The nanobody covered a mixed surface on its target, an Imm33 domain-containing immunity protein from Pseudomonadota: strands bearing aromatic and aliphatic side chains, bordered by loops rich in glutamate and aspartate.

Target sequence: MENNPYKDIQIETCNKFHAPYLDCGWNLKLGISMNVKTGLMPINGLRTQPENGTNGWYIWAGEEMSQDEDFFVPLHTNHIPNWCEIVIPYLGLGVGWTFLVTPNYENVWDNEALRDKE

Starting nanobody: QVQLVETGGGLVQAGGSLRLSCVASGGSFVILGVGWFRQAPGKERDFVAGIKYLTKTTYYQDSVKGRFTISRDNAKNTVYLQMNSLKPEDTAVYYCKAVPIVYSGEIEVVKVWGRGTLVTVSS

Modelled complex:
């Protein structure tokens, strides 16, 4: 089992934003859009409640989401450095937390609606 | 605003089948999870079946396992509930519930309920 090599920066990011730390599960899957590979910005992420084999993250680029096919595909978290390195510091944010980032901008906030399990 | 509309309810004899549909519409969104719930008169809404977006994992209330099947067609933003071997105890208003991610100037996550469709199973 690979250890998470980015745990320290993820904890640091949580401290910066006063967010709870939740390990990203380096060998778990997350949802990610292929459009993160296109150079489109910003890169967005939000963390839902983890389910079997996943860490709860959904990550995509830009300001639109497609309804035509599976917009999010599963990806093992340990592949993120090859797909979308910019998000790595944020992957330790707790359930409900959301980010919108570019190389020159970051916005991180808590979205309480993601924790209500009605 | 994302809206959900259920169809396919009606009156059916015990042992019969119905297929419910839940169609989502309204802007730029992705539905992360969706479920069917039902409410018999005087009772609370009970979970029936659910399906997750990413893993495609399905969940069923024990009383409907083997009789009901949930599926989704992402291209149509539609979720189906195939109900077989219906029993009078299945009589209820059936609702779909979704949790879309919506992006219209900012990222929003909302919980949306449909208006429901009545299923009546006669003995």
């Amino acid at each position: 089992m690979e250890n998470n090599p980015y745990k320290d920066i993820q904890i640091e990011t949580c401290n910066k934003f006063h967010a709870p730390y939740l390990d990203c599960g380096w060998n778990l899957k997350l949802g990610i859009s292929m459009n993160v590979k296109t150079g489109l910005m910003p890169i967005n992420g939000l963390r839902t409640q983890p389910e079997n084999g996943t860490n709860g993250w959904y990550i995509w680029a830009g300001e639109e989401m497609s309804q035509d096919e599976d917009f999010f595909v599963p990806l093992h978290t340990n592949h993120i450095p090859n797909w979308c390195e910019i998000v790595i510091p944020y992957l330790g944010l707790g359930v409900g937390w959301t980010f919108l980032v570019t190389p020159n901008y970051e916005n991180v906030w808590d979205n309480e609606a993601l924790r209500d399990k009605e | 605003q994302v809206q959900l509309v259920e169809t396919g309810g009606g009156l059916v004899q015990a042992g019969g089948s119905l297929r419910l549909s839940c169609v989502a519409s309204g802007g730029s969104f992705v539905i992360l999870g969706v479920g069917w719930f039902r409410q018999a008169p005087g009772k609370e809404r009970d979970f029936v079946a659910g399906i997750k977006y990413l893993t495609k994992t399905t969940y069923y209330q024990d009383s409907v396992k083997g009789r009901f099947t949930i599926s989704r067609d992402n291209a149509k933003n539609t979720v189906y509930l195939q109900m077989n071997s219906l029993k009078p105890e299945d009589t209820a208003v059936y609702y779909c519930k979704a949790v879309p991610i919506v992006y219209s100037g900012e990222i929003e996550v909302v919980k949306v309920w449909g208006r429901g469709t009545l299923v009546t199973v006669s003995s």

The structures and binding effects described here were all computed and would need confirming by experiment. Each variant was made from the running best and compared with it. Substitutions were always in the binder, and numbering is sequential along each chain, not by an antibody scheme.

## Variant 1: positions 29 and 30

Isoleucine in place of Phe29, with alanine in place of Val30, ranked better than the start. In CDR1, Phe29 had rested against target Gln67, whereas Ile29 reached target Trp60 and Phe71. Ala30 kept target Phe72 and traded Met65 for Phe71. Aromatic partners plausibly suited these nonpolar side chains, though neither substitution could be credited alone. Both were carried forward.

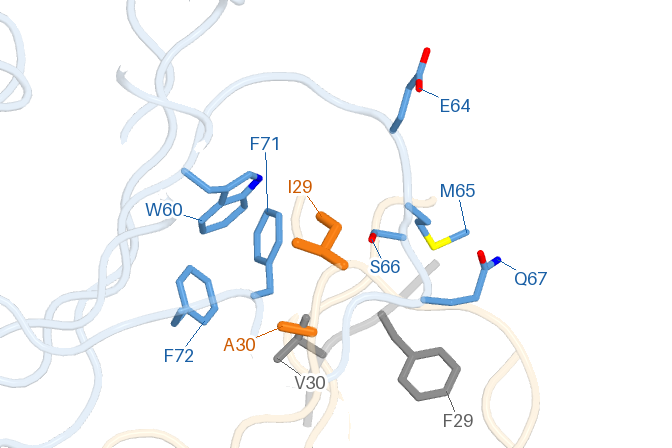
Isoleucine in place of Phe29 and alanine in place of Val30 near target Trp60, Gln67, Phe71 and Phe72, with old side chains gray, new ones orange and target residues blue. In every panel, a dashed line is a polar contact in that particular model; some don't hold up in repeat predictions, and the text doesn't count them.

## Variant 2: position 103

Predicted affinity was higher with methionine in place of Tyr103. This CDR3 tyrosine had leaned only on target Glu63, while methionine also reached target Asn44 and Trp60. A flexible chain probably fitted where the rigid ring could not. This became the running best.

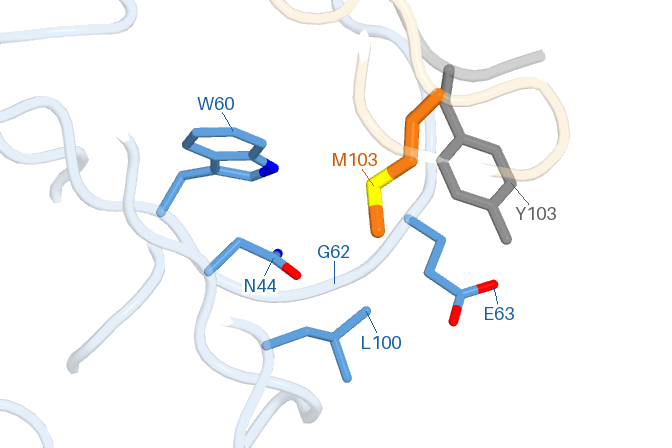
Methionine in place of Tyr103, beside target Asn44, Trp60 and Glu63.

## Variant 3: positions 27 and 28

Serine in place of Gly27 and asparagine in place of Ser28 left the ranking about unchanged. Ser28's main-chain hydrogen bond with target Ser66 gave way to bonds from Asn28 to the target backbone at Glu63 and Met65. Meanwhile, binder Ile29 left target Trp60 and Phe71, so gains and losses in CDR1 may have cancelled. Neither substitution was kept.

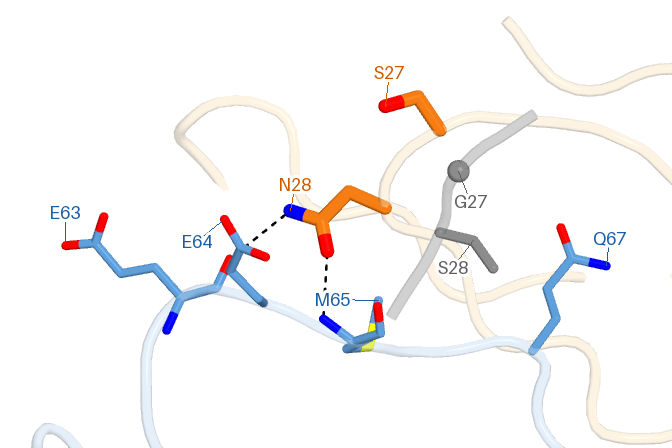
Serine in place of Gly27 and asparagine in place of Ser28, near target Glu63, Glu64 and Met65.

## Variant 4: positions 29 and 107

Tyrosine in place of Ile29, with leucine in place of Ile107, was inferior by the score. Tyr29 lay against target Gln67 instead of Trp60 and Phe71, and Leu107 in CDR3 lacked isoleucine's contact with target Thr98. The binder also shifted on the target. Either loss of packing could have mattered, and the running best stood.

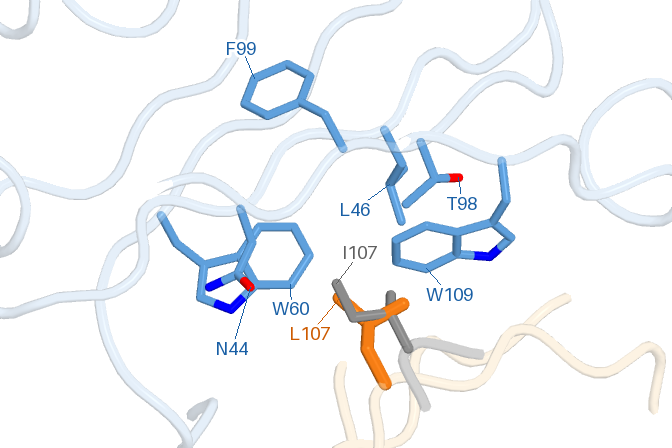
Leucine in place of Ile107, among target Asn44, Trp60, Thr98 and Trp109.

## Variant 5: positions 26 and 59

With glutamine in place of Gly26 and leucine in place of Tyr59, the design ranked far worse. Binder position 26 only grazed target Gln67 either way. Tyr59 in CDR2, however, had hydrogen-bonded to target Glu51 and Asn52, which a leucine side chain cannot do. That loss seemed the likelier cause, although the binder also moved and the substitutions were not separated.

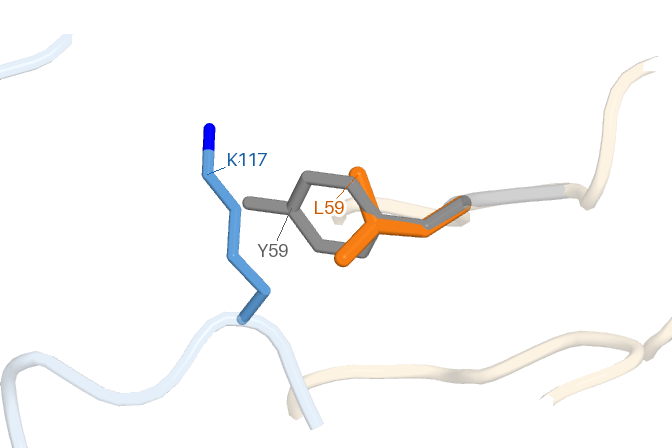
Leucine in place of Tyr59 near target Lys117, with the old binder superimposed on the new pose.

## Variant 6: position 29

Phenylalanine in place of Ile29, a return to the starting residue, gave lower predicted affinity. The ring settled on target Gln67, giving up Trp60 and Phe71, and binder Ala30 lost target Phe71 too. In this background, the smaller branched side chain apparently fitted the aromatic patch better, and Ile29 stayed.

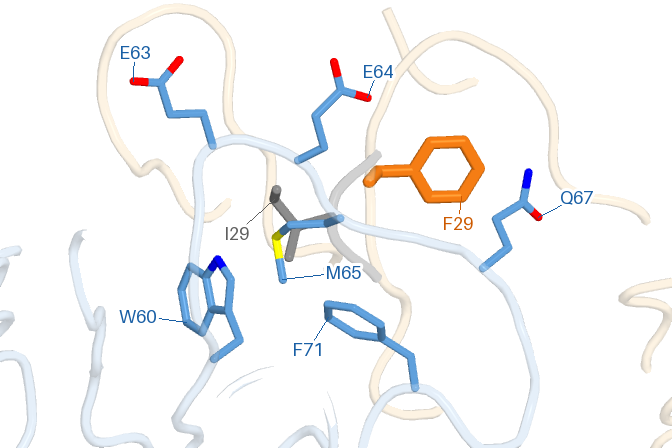
Phenylalanine in place of Ile29, with target Trp60, Gln67 and Phe71.

## Variant 7: positions 103 and 108

Phenylalanine in place of Met103, together with histidine in place of Glu108, was expected to hurt binding. Like the earlier tyrosine, Phe103 touched target Glu63 but missed Asn44 and Trp60. Binder position 108 hardly reached target Asn111 in either form. The lost packing offered one explanation, but an effect of the altered charge could not be excluded.

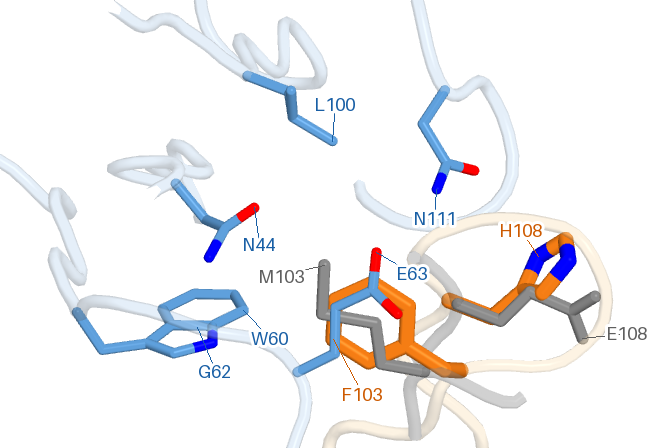
Phenylalanine in place of Met103 and histidine in place of Glu108, near target Asn44, Trp60, Glu63 and Asn111.

## Variant 8: positions 107 and 111

The pairing of leucine in place of Ile107 and glutamate in place of Lys111 ranked worse. Leu107 held on to target Trp60 but lost Asn44, Thr98 and Trp109. Reversing the charge at binder position 111 removed a salt bridge with target Asp116. Poorer shape and poorer charge matching in CDR3 may both have contributed.

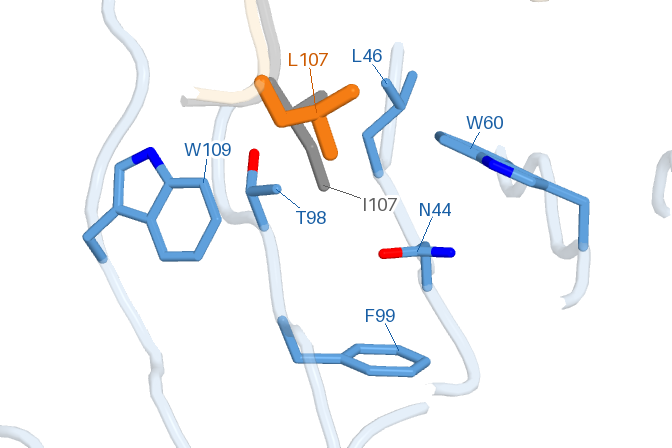
Leucine in place of Ile107, facing target Asn44, Trp60, Thr98 and Trp109.

## Variant 9: positions 29 and 106

Phenylalanine in place of Ile29, with arginine in place of Glu106, was superior by the score and became the running best. Phe29 again left target Trp60 and Phe71 for Gln67, but now its backbone hydrogen-bonded to that of target Ser66 and Gln67. Binder Ala24 gained a backbone bond to target Gln67 as well.

Since Phe29 alone had ranked worse, the difference pointed to Arg106 in CDR3. Direct contacts did not explain it, as neither residue at that position steadily touched the target. Swapping a negative charge for a positive one may have improved longer-range attraction to this acidic protein.

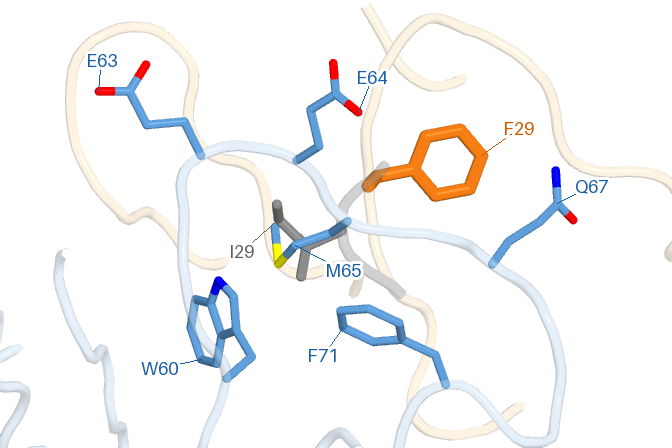
Phenylalanine in place of Ile29, alongside target Trp60, Met65, Gln67 and Phe71.

## Variant 10: positions 57 and 107

Isoleucine in place of Thr57 and valine in place of Ile107 lowered predicted affinity. Ile57 in CDR2 made fuller contact with target Asn52, and Val107 retained all of isoleucine's partners, so the local contacts explained little. Elsewhere, binder Ala30 lost target Phe71 and Phe72, and binder Ile101 lost target Phe72, which may have been the cost.

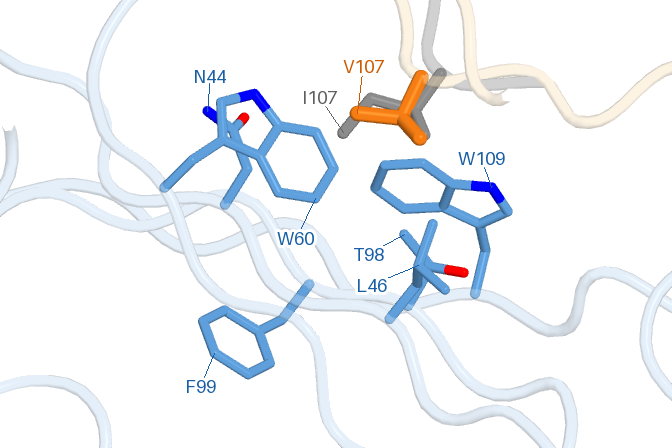
Valine in place of Ile107, among target Asn44, Trp60, Thr98 and Trp109.

## Variant 11: positions 32 and 53

A variant with isoleucine in place of Leu32 and phenylalanine in place of Tyr53 ranked far worse. In CDR1, Ile32 kept target Tyr58 but exchanged Phe72 for Thr48. In CDR2, Phe53 lost tyrosine's contact with target Glu69. Binder Phe29's backbone bonds also disappeared. Leucine's branching, tyrosine's hydroxyl or both apparently mattered, conservative as the substitutions looked.

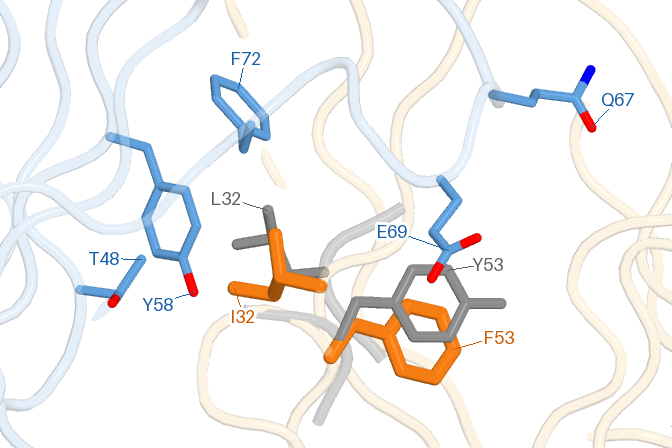
Isoleucine in place of Leu32 and phenylalanine in place of Tyr53, with target Thr48, Tyr58, Glu69 and Phe72.

## Variant 12: position 103

Phenylalanine in place of Met103, this time alone, ranked about level with the running best and was not adopted. The ring kept target Glu63 while losing Trp60 and Met65. Methionine had already lost target Asn44 in variant 9, which might explain why it held no clear advantage here.

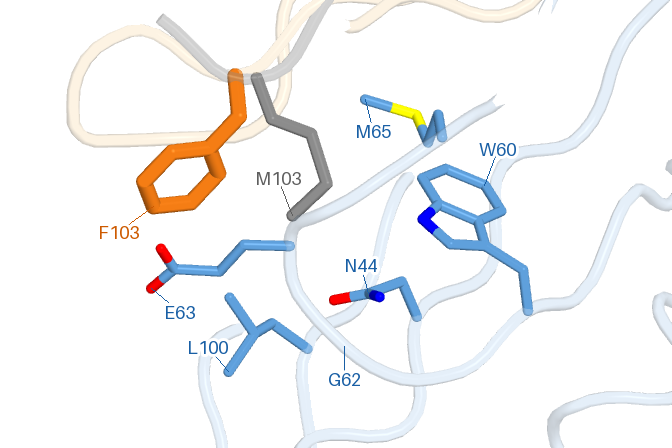
Phenylalanine in place of Met103, beside target Trp60, Glu63 and Met65.

## Variant 13: positions 29 and 54

Tyrosine in place of Phe29, with aspartate in place of Leu54, was far inferior by the score. The binder could not be placed reliably, leaving its new contacts unknown. Leu54 in CDR2 had nestled among target Gly31, Tyr58, Phe72, Val73 and Pro74. Burying a carboxylate in that largely nonpolar site would probably be costly, though Tyr29 may have contributed.

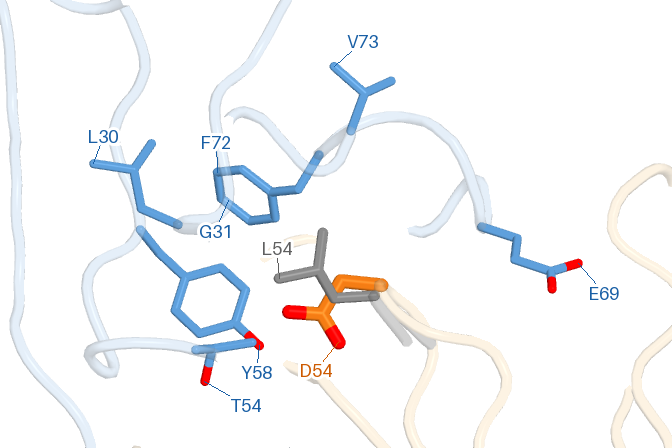
Aspartate in place of Leu54, with the variant overlaid on the earlier pose near target Gly31, Tyr58, Phe72 and Val73.

## Variant 14: position 103

Predicted affinity was essentially unchanged with tyrosine in place of Met103. Tyrosine gave up target Trp60 and Met65 but hydrogen-bonded to Glu63, and binder framework residue Asn74 gained a bond to target Asp68. Polar gains may have offset the lost packing. Met103 stayed.

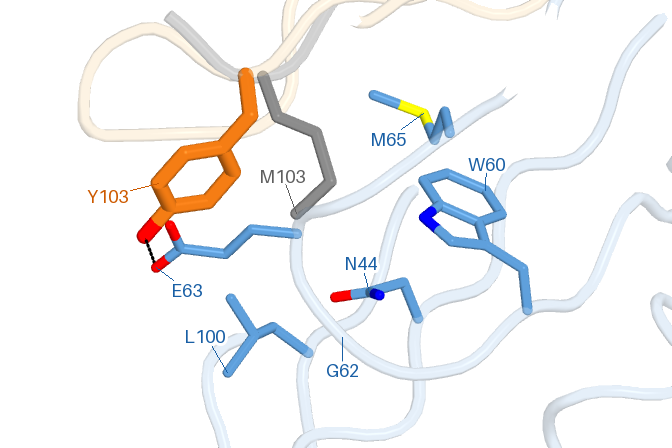
Tyrosine in place of Met103, next to target Trp60, Glu63 and Met65.

## Variant 15: position 56

On its own, glutamine in place of Lys56 was expected to hurt binding. This CDR2 lysine had formed a salt bridge with target Glu69, whereas neutral glutamine found no lasting partner. The backbone bonds from binder Ala24 and Phe29 to the same target loop also went. The positive charge likely helped hold the binder against that acidic stretch.

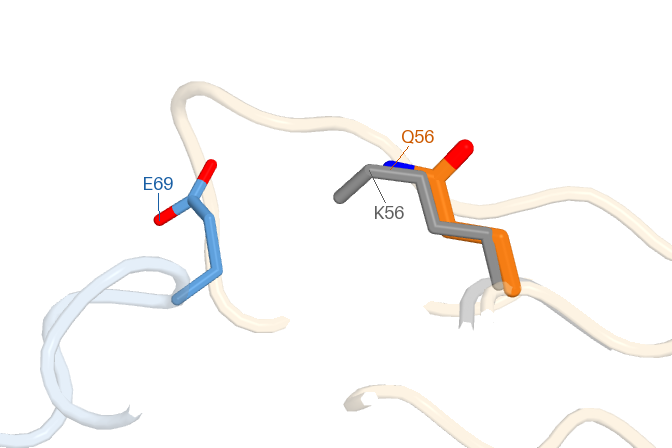
Glutamine in place of Lys56, near target Glu69.

## Variant 16: positions 31 and 101

Leucine in place of Ile31 and threonine in place of Ile101 gave far lower predicted affinity. Binder position 31 remained at the fringe of the interface. Ile101 in CDR3 had sat against target Leu46, Trp60, Met65 and Phe72, but threonine merely brushed Leu46 and Met65, and the binder shifted. A smaller, polar residue facing this hydrophobic patch was the more plausible cause.

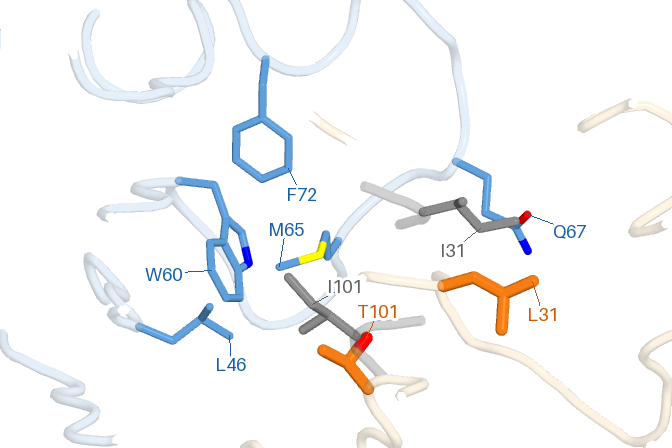
Threonine in place of Ile101 and leucine in place of Ile31, with target Leu46, Trp60, Met65, Gln67 and Phe72.

## Variant 17: positions 28 and 54

With isoleucine in place of Ser28 and alanine in place of Leu54, the design ranked far worse. No trustworthy binding arrangement emerged. Alanine would leave much of leucine's site empty, and isoleucine might disrupt Ser28's hydrogen bond to the backbone of target Met65. Together with variant 13, this suggested that binder Leu54 was an anchor, although it was never changed alone.

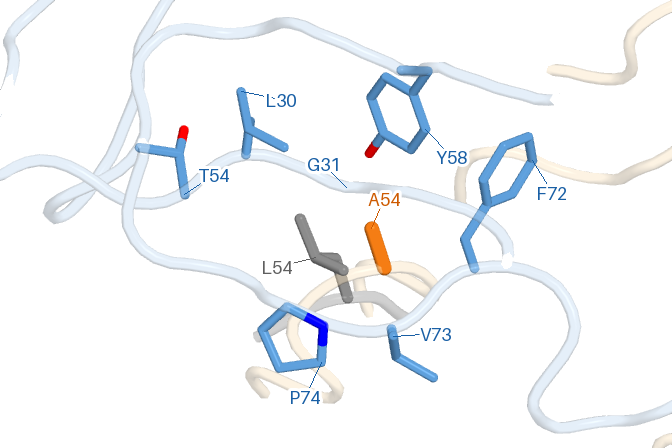
Alanine in place of Leu54, among target Gly31, Tyr58, Phe72, Val73 and Pro74.

## Variant 18: positions 53 and 107

Aspartate in place of Tyr53, with glycine in place of Ile107, was expected to hurt binding greatly. Asp53 brought a negative charge close to target Asp70. Gly107 scarcely met target Trp60 and lost Asn44, Thr98 and Trp109. Charge repulsion and a vacated packing site were both likely penalties.

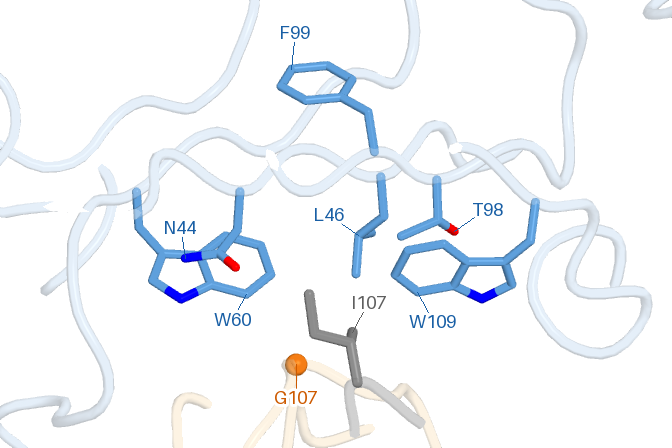
Glycine in place of Ile107, opposite target Asn44, Trp60, Thr98 and Trp109.

## The overall best and what the predictions favored

Variant 9 was the overall best, ranking far better than the start, with a confidently predicted interface. It carried alanine in place of Val30, methionine in place of Tyr103 and arginine in place of Glu106, while position 29 had returned to phenylalanine.

Final nanobody: QVQLVETGGGLVQAGGSLRLSCVASGGSFAILGVGWFRQAPGKERDFVAGIKYLTKTTYYQDSVKGRFTISRDNAKNTVYLQMNSLKPEDTAVYYCKAVPIVMSGRIEVVKVWGRGTLVTVSS

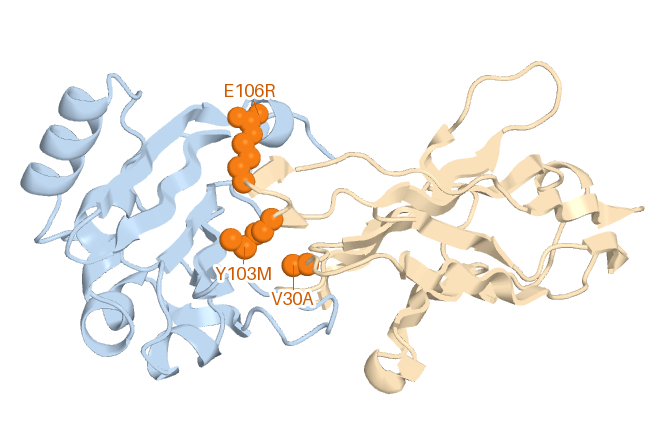
The final complex, with the target pale blue, the binder pale orange and side chains that differ from the start as orange spheres.

The predictions favored aliphatic binder side chains against the target's aromatic surface: Leu32 and Leu54 on target Tyr58 and Phe72, and Ile101 and Ile107 around target Trp60. Evidence for these came from paired substitutions, so their individual weights remained uncertain. Binder position 103 was more tolerant, with methionine preferred early but matched later by aromatic residues. In CDR1, small Ala30 lay against target Phe71 and Phe72, while binder Phe29, in the presence of Arg106, paired its backbone with target Ser66 and Gln67.

Around that core, the predictions favored positive charge on the binder: Lys56 opposite target Glu69, Arg106 without a steady partner and, less certainly, Lys111 opposite target Asp116. They also leaned toward keeping binder Tyr53 and Tyr59 beside the polar loops. The changes to avoid were those that shrank, rebranched or added polarity to the core leucines and isoleucines, removed salt bridges, or set an acidic side chain beside the target's own.